User: The target is melon Protein PHLOEM PROTEIN 2-LIKE A1-like.

Target sequence: MAMFKEITWLEAHGKIRQHMLSSTLTYDVLFELLIKPYVTGFIKPTTFALTFPKAAKVVIKENLESRPRSIWFTIKVGEIKVEDKHDCDSDKEYEFSMYNHSEDRKSGLIFKGIHIRPKQPSYGSSS

Starting nanobody, numbered sequentially along the chain: QVQLQESGGGLVQSGGSLRLSCAASRNISSLRKVGWYRQAPGNQRELVASIHSGGETTYVDSVKGRFTISRDIAENTVYLQMNSLNPEDTAVYYCKGGDFSFFSQRLYWGKGTQVTVSS

Modelled complex:
């Protein structure tokens, strides 16, 4: 868990190796955050990225200043499905990052961590 | 700990070119972002250009089309190519590096190099 205070270049990132994941499952990749009431400096969107081993990339931009304060919430950046069929490289890596490199001084964001969890089936008749 | 050292500044006539270099004491690929800032007398330090480890670049509007930032991992150096210089580009230029981990952030500044553009 990280609390950012009065910084301009904001970034958190991590990696997971392919062997840590089951090839029979699809995983959601989620960032868990909390925005304090006194949040500042997030006027420009914050970027969330998931980079696949072959350099394909999913990017989502979020306006964190528009989010509810003082509650934990998640941002889903994408999904991972391991494709190990015909693949000889077991050390493939997925990279995930959250960043906002604007020059605004930033405060009031808490980053709990990243969740990589099995995706639940979606039942389309539910409301 | 990373140490950054700028070089390539100097005196140049309007319309001329300079290339600034920012050499890192350790593998520069460990820095997630490197940028150039400048500070003219009486002004605040401002971003000029930056490059992220994924290759994304950013430029302030006043230098777009004239300045190019690039990274050479083999030489452990980030460059700022400055073309079509004018007197308003006169400033001390600083290199800034960012090393971001999951739970910590480290920022490094160089000592600066003077660029003076005569009319």
């Amino acid at each position: 868990m990280a609390m950012f205070k009065e910084i301009t270049w904001l970034e958190a990132h991590g990696k997971i190796r392919q062997h840590m994941l089951s090839s029979t499952l699809t995983y959601d990749v989620l960032f868990e955050l909390l925005i304090k009431p006194y949040v500042t400096g997030f006027i420009k969107p914050t970027t969330f990225a998931l980079t696949f081993p072959k350099a394909a990339k999913v990017v989502i931009k979020e306006n964190l200043e528009s989010r509810p304060r003082s509650i934990w919430f998640t941002i889903k950046v994408g999904e991972i499905k391991v494709e190990d069929k015909h693949d000889c490289d077991s050390d493939k890596e997925y990279e995930f990052s959250m960043y906002n490199h604007s020059e605004d001084r930033k405060s009031g964001l808490i980053f709990k961590g990243i969740h990589i969890r099995p995706k639940q089936p979606s039942y389309g008749s539910s409301s | 700990q990373v140490q950054l050292q700028e070089s390539g500044g100097g005196l140049v006539q309007s319309g001329g070119s300079l290339r600034l270099s920012c050499a890192a004491s350790r593998n520069i690929s460990s820095l997630r972002k490197v940028g150039w800032y400048r500070q003219a007398p009486g002004n605040q330090r401002e971003l000029v250009a930056s490059i992220h480890s994924g290759g994304e670049t950013t430029y302030v509007d006043s230098v777009k089309g004239r300045f190019t930032i690039s990274r050479d991992i083999a030489e452990n150096t980030v460059y700022l190519q400055m073309n079509s210089l004018n007197p308003e580009d006169t400033a001390v230029y600083y290199c800034k590096g960012g090393d971001f981990s999951f739970f910590s952030q480290r920022l490094y500044w160089g000592k600066g190099t003077q660029v003076t553009v005569s009319s």

Reply: All structures and binding effects here are computed, not measured.

User: What happens in the first trial, changing the binder's histidine 52 to valine?

Reply: The modelled interaction gets weaker. In CDR2, His52 hydrogen-bonds to target Glu11 and rests against target His101. The variant has no reliable pose, perhaps because valine cannot supply that bond.

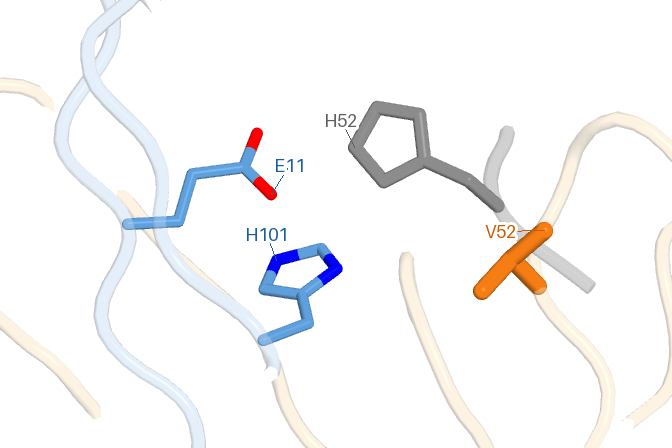
Histidine 52 to valine near Glu11 and His101, with the old side chain gray, the new one orange and target residues blue. Each close-up shows one of several predicted models, with close polar atoms joined by dashes; a bond that most other predictions lack is treated as absent in the text.

User: And glycine 98 to aspartate with serine 101 to threonine?

Reply: The pair underperforms in silico, leaving the binding mode uncertain. Both sit in CDR3, where Gly98 grazes target Trp9 and Ser101 brushes target residues 11 to 13. Aspartate may crowd Trp9, though neither edit is tested alone.

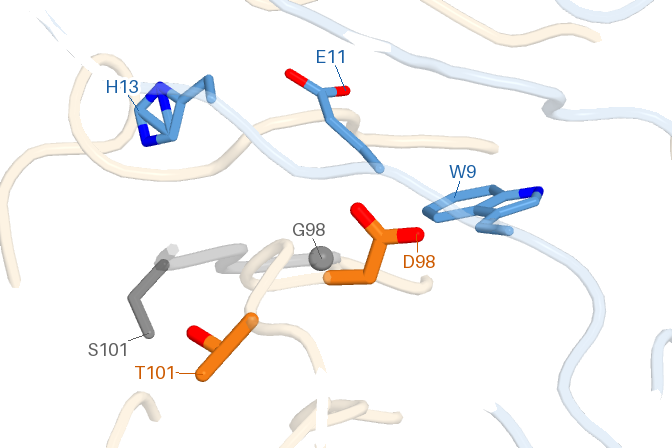
Both edits overlaid on the baseline pose, near target Trp9, Glu11 and His13.

User: Lysine 33 to phenylalanine, plus phenylalanine 100 to tryptophan?

Reply: This is predicted to weaken binding. Lys33 in CDR1 lies against target Trp9 and hydrogen-bonds to target His101, while Phe100 in CDR3 covers Trp9 and Glu11. No clear pose emerges; either the missing amine or the larger ring could be responsible.

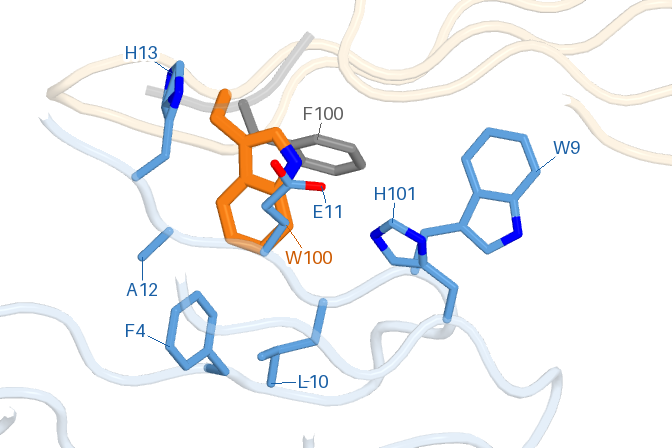
Phenylalanine 100 to tryptophan, overlaid on the baseline pose near target Trp9, Glu11 and His13.

User: What about valine 34 to glutamate and phenylalanine 100 to serine?

Reply: They come out behind in the prediction, without a settled pose. Val34 in CDR1 hardly reaches target Trp9. Serine gives up the ring that meets Trp9 and Glu11, but a charge at 34 might also disturb the nanobody's fold.

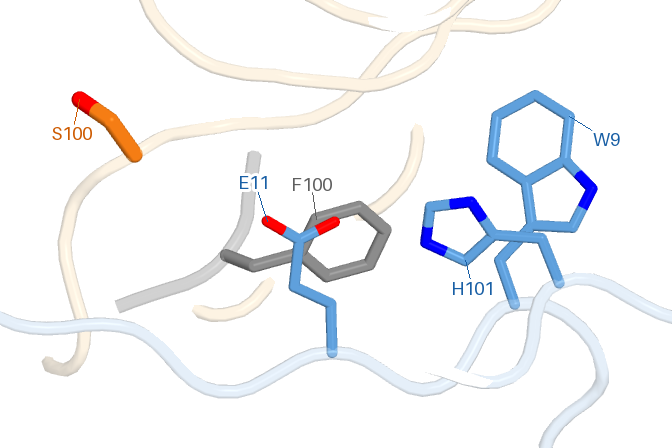
Phenylalanine 100 to serine, overlaid on the baseline pose near target Trp9, Glu11 and His101.

User: Histidine 52 to threonine, with serine 101 to isoleucine?

Reply: The modelled interface deteriorates, and the binder's placement is doubtful. Like valine, threonine may be too short to replace histidine's bond to target Glu11. Isoleucine's added bulk could contribute too.

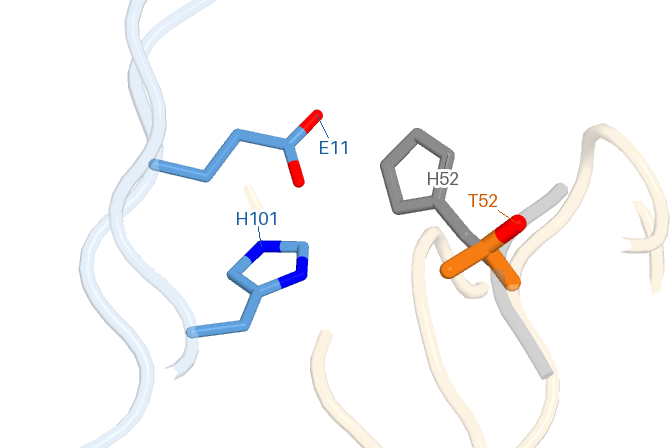
Histidine 52 to threonine, near target Glu11 and His101.

User: How do phenylalanine 100 to leucine and serine 101 to proline fare?

Reply: They underperform in silico, with no dependable pose. Leucine offers target Trp9 no aromatic ring, and proline restricts the backbone and removes its amide hydrogen. Every replacement of Phe100 so far has a companion edit, so its importance remains an inference.

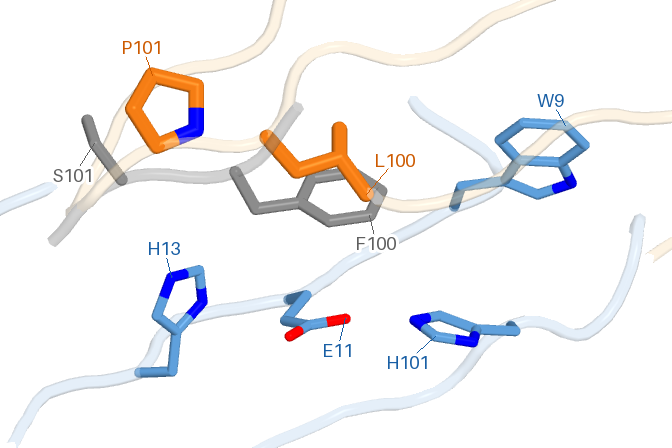
The edits at 100 and 101, near target Trp9, Glu11, His13 and His101.

User: Glycine 97 to threonine and phenylalanine 103 to leucine?

Reply: The modelled interaction weakens. In CDR3, Gly97 skims target Trp9 and Phe103 leans on target Met1. With the new pose unresolved, crowding at 97 and reduced packing at 103 are both plausible.

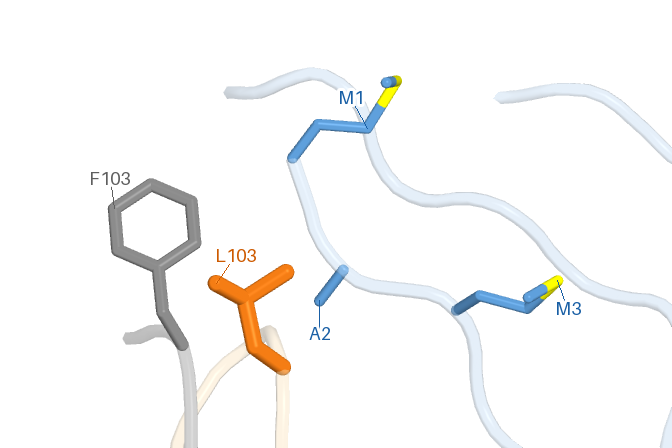
Phenylalanine 103 to leucine, overlaid on the baseline pose near target Met1, Ala2 and Met3.

User: What does glycine 35 to isoleucine do alone?

Reply: It is predicted to weaken binding and yields no convincing pose. Gly35 in CDR1 only just touches target Trp9, so a branched side chain may fill space that the tryptophan needs.

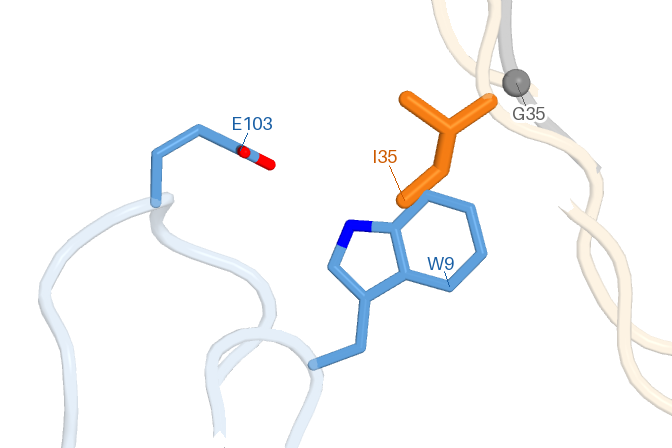
Glycine 35 to isoleucine, overlaid on the baseline pose near target Trp9 and Glu103.

User: Phenylalanine 102 to arginine, together with phenylalanine 103 to threonine?

Reply: This variant comes out behind in the prediction and has no well-defined pose. Phe102 in CDR3 nestles against target His13, Gly14, Phe96, Phe111 and Ile114, with Phe103 on Met1. That largely nonpolar patch probably suits rings better than charged or small polar side chains.

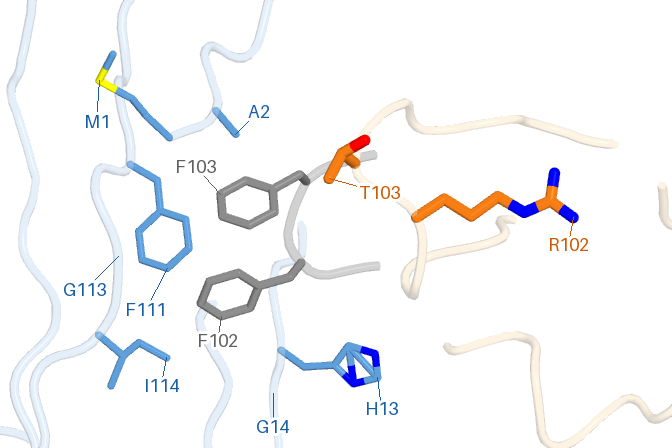
The edits at 102 and 103, overlaid on the baseline pose near target Met1, His13, Phe111 and Ile114.

User: And swapping arginine 32 to lysine and lysine 33 to arginine?

Reply: The modelled interface deteriorates, so the starting design remains the baseline. Arg32 in CDR1 forms salt bridges with target Glu11 and Glu95, and Lys33 bonds to target His101. The pose becomes uncertain despite unchanged charge, suggesting that side-chain shape matters.

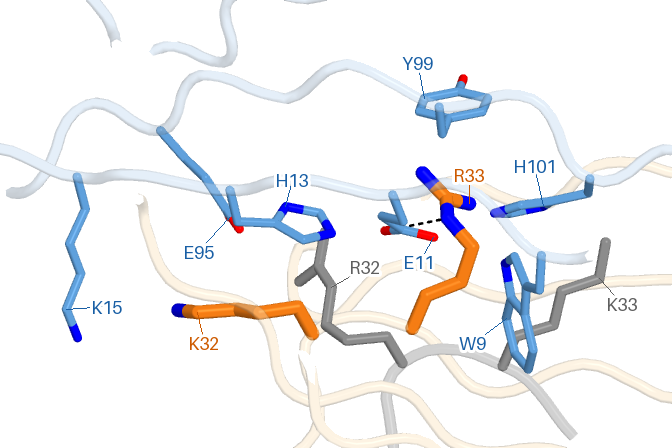
The edits at 32 and 33, near target Trp9, Glu11, Glu95 and His101.

User: Phenylalanine 102 to tyrosine and phenylalanine 103 to tyrosine?

Reply: The pair outperforms in silico and becomes the baseline. Tyr102 retains packing on target Phe111 and Ile114, and adds hydrogen bonds to the backbones of Ile114 and His13, the latter through its own backbone. Tyr103 extends from target Met1 to Ala2, Phe111 and Lys112, bonding to Lys112's backbone. Binder Arg32 loses its packing on Glu11. Keeping the rings while adding hydroxyls likely helps, though the credit cannot be divided.

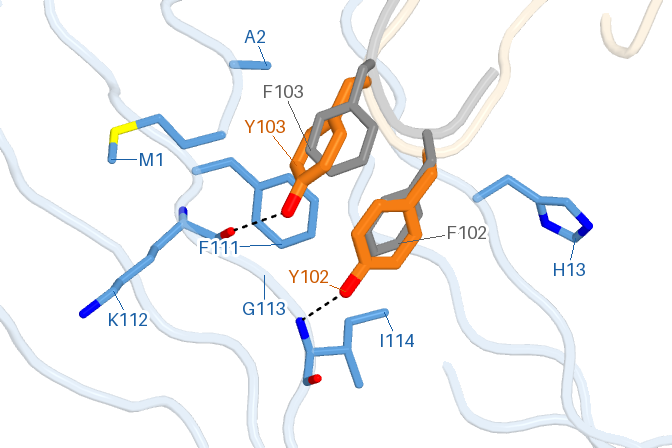
Tyrosines replacing phenylalanines 102 and 103, near target Met1, His13, Phe111, Lys112 and Ile114.

User: From there, what about leucine 107 to glutamate?

Reply: The modelled interaction gets much stronger, and the edit is carried forward. Leu107 in CDR3 simply lies against target Trp9, whereas Glu107 hydrogen-bonds to Thr8 and to the backbones of Thr8 and Trp9. A carboxylate seems well suited to this loop's hydrogen-bond donors. Elsewhere, binder Arg32 gains salt bridging to target Glu95, and binder Phe100 a backbone hydrogen bond with target His13.

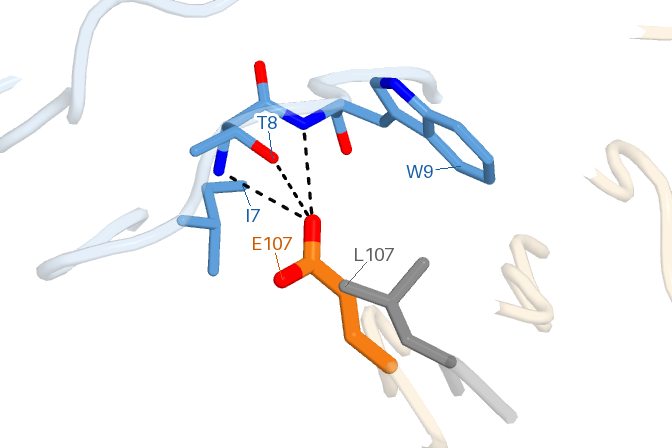
Leucine 107 to glutamate, near target Ile7, Thr8 and Trp9.

User: Glycine 54 to serine, plus serine 101 to threonine?

Reply: They come out ahead in the prediction and join the baseline. Position 54 in CDR2 makes no lasting target contact either way, and Thr101 keeps serine's backbone bond with target His13, so the contacts don't explain the gain. Threonine's acceptance here points toward Asp98 as the earlier problem, although the baseline differs.

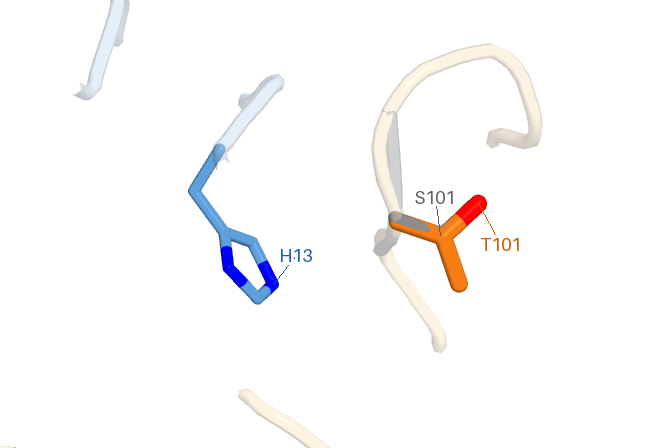
Serine 101 to threonine, beside target His13.

User: Serine 30 to isoleucine and arginine 106 to lysine?

Reply: Predicted binding is essentially unchanged, and the baseline stays. Neither position, in CDR1 and CDR3 respectively, engages the target consistently before or after.

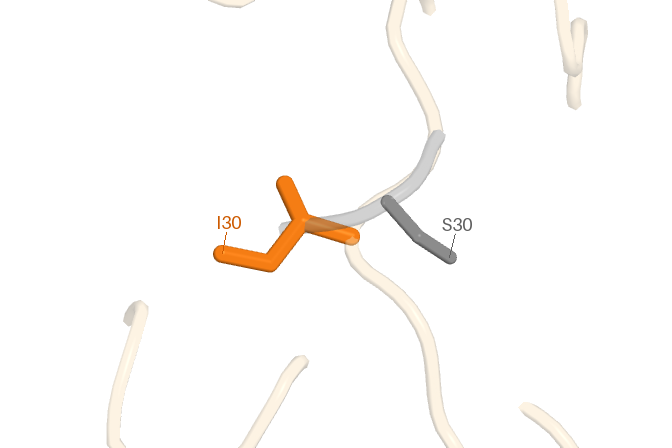
Serine 30 to isoleucine, with no target residue close enough to draw.

User: Arginine 32 to serine with glycine 35 to methionine?

Reply: The modelled interface deteriorates sharply, and no trustworthy pose remains. Serine cannot form arginine's salt bridges to target Glu11 and Glu95, while methionine, like isoleucine before it, may crowd Trp9. Either or both could account for the drop.

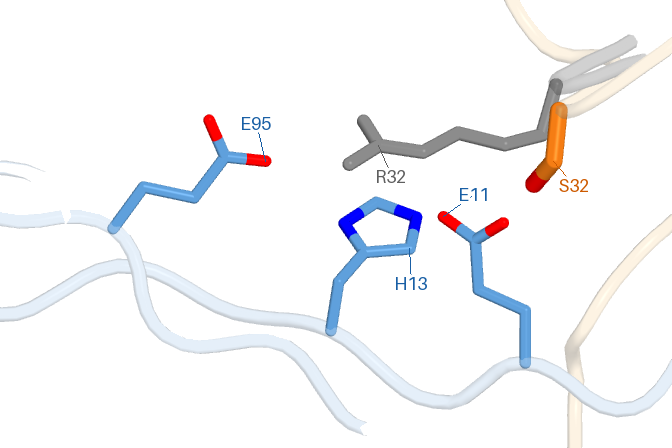
Arginine 32 to serine, overlaid on the baseline pose near target Glu11, His13 and Glu95.

User: Which design is best overall?

Reply: The one carrying Ser54, Thr101, Tyr102, Tyr103 and Glu107. It far outperforms the start in silico, with a confidently predicted interface.

Its sequence: QVQLQESGGGLVQSGGSLRLSCAASRNISSLRKVGWYRQAPGNQRELVASIHSSGETTYVDSVKGRFTISRDIAENTVYLQMNSLNPEDTAVYYCKGGDFTYYSQREYWGKGTQVTVSS

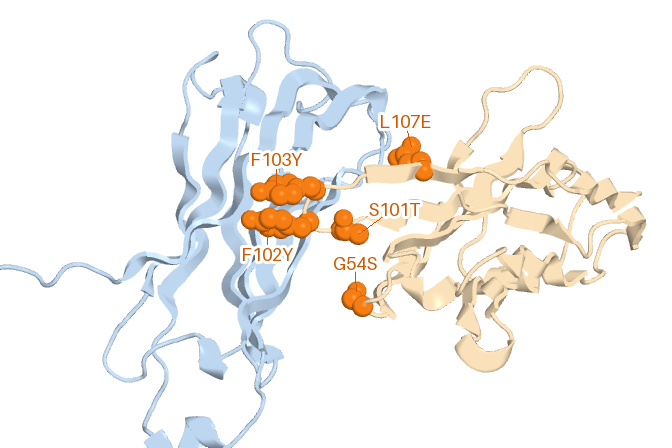
The final complex, with the target pale blue, the binder pale orange and changed side chains as orange spheres.

User: What does this target want from a binder?

Reply: The predictions favor a CDR3 that pairs with the target's backbone at His13 through positions 100 to 102. They favor tyrosines at 102 and 103, combining packing around target Phe111 with backbone hydrogen bonds, and especially glutamate at 107, facing target Thr8 and Trp9.

Binder Lys33, Tyr37, Lys96 and Phe100 surround Trp9, while Arg32, His52 and Gln105 give target Glu11 charged or polar partners. Of these, only His52 is tested alone, and Tyr37, Lys96 and Gln105 are never varied.

The predictions discourage bulk at binder Gly35 and short side chains at 52. More tentatively, they discourage enlarging Gly97 or Gly98, replacing Arg32, Lys33 or Phe100, and removing the rings at 102 and 103.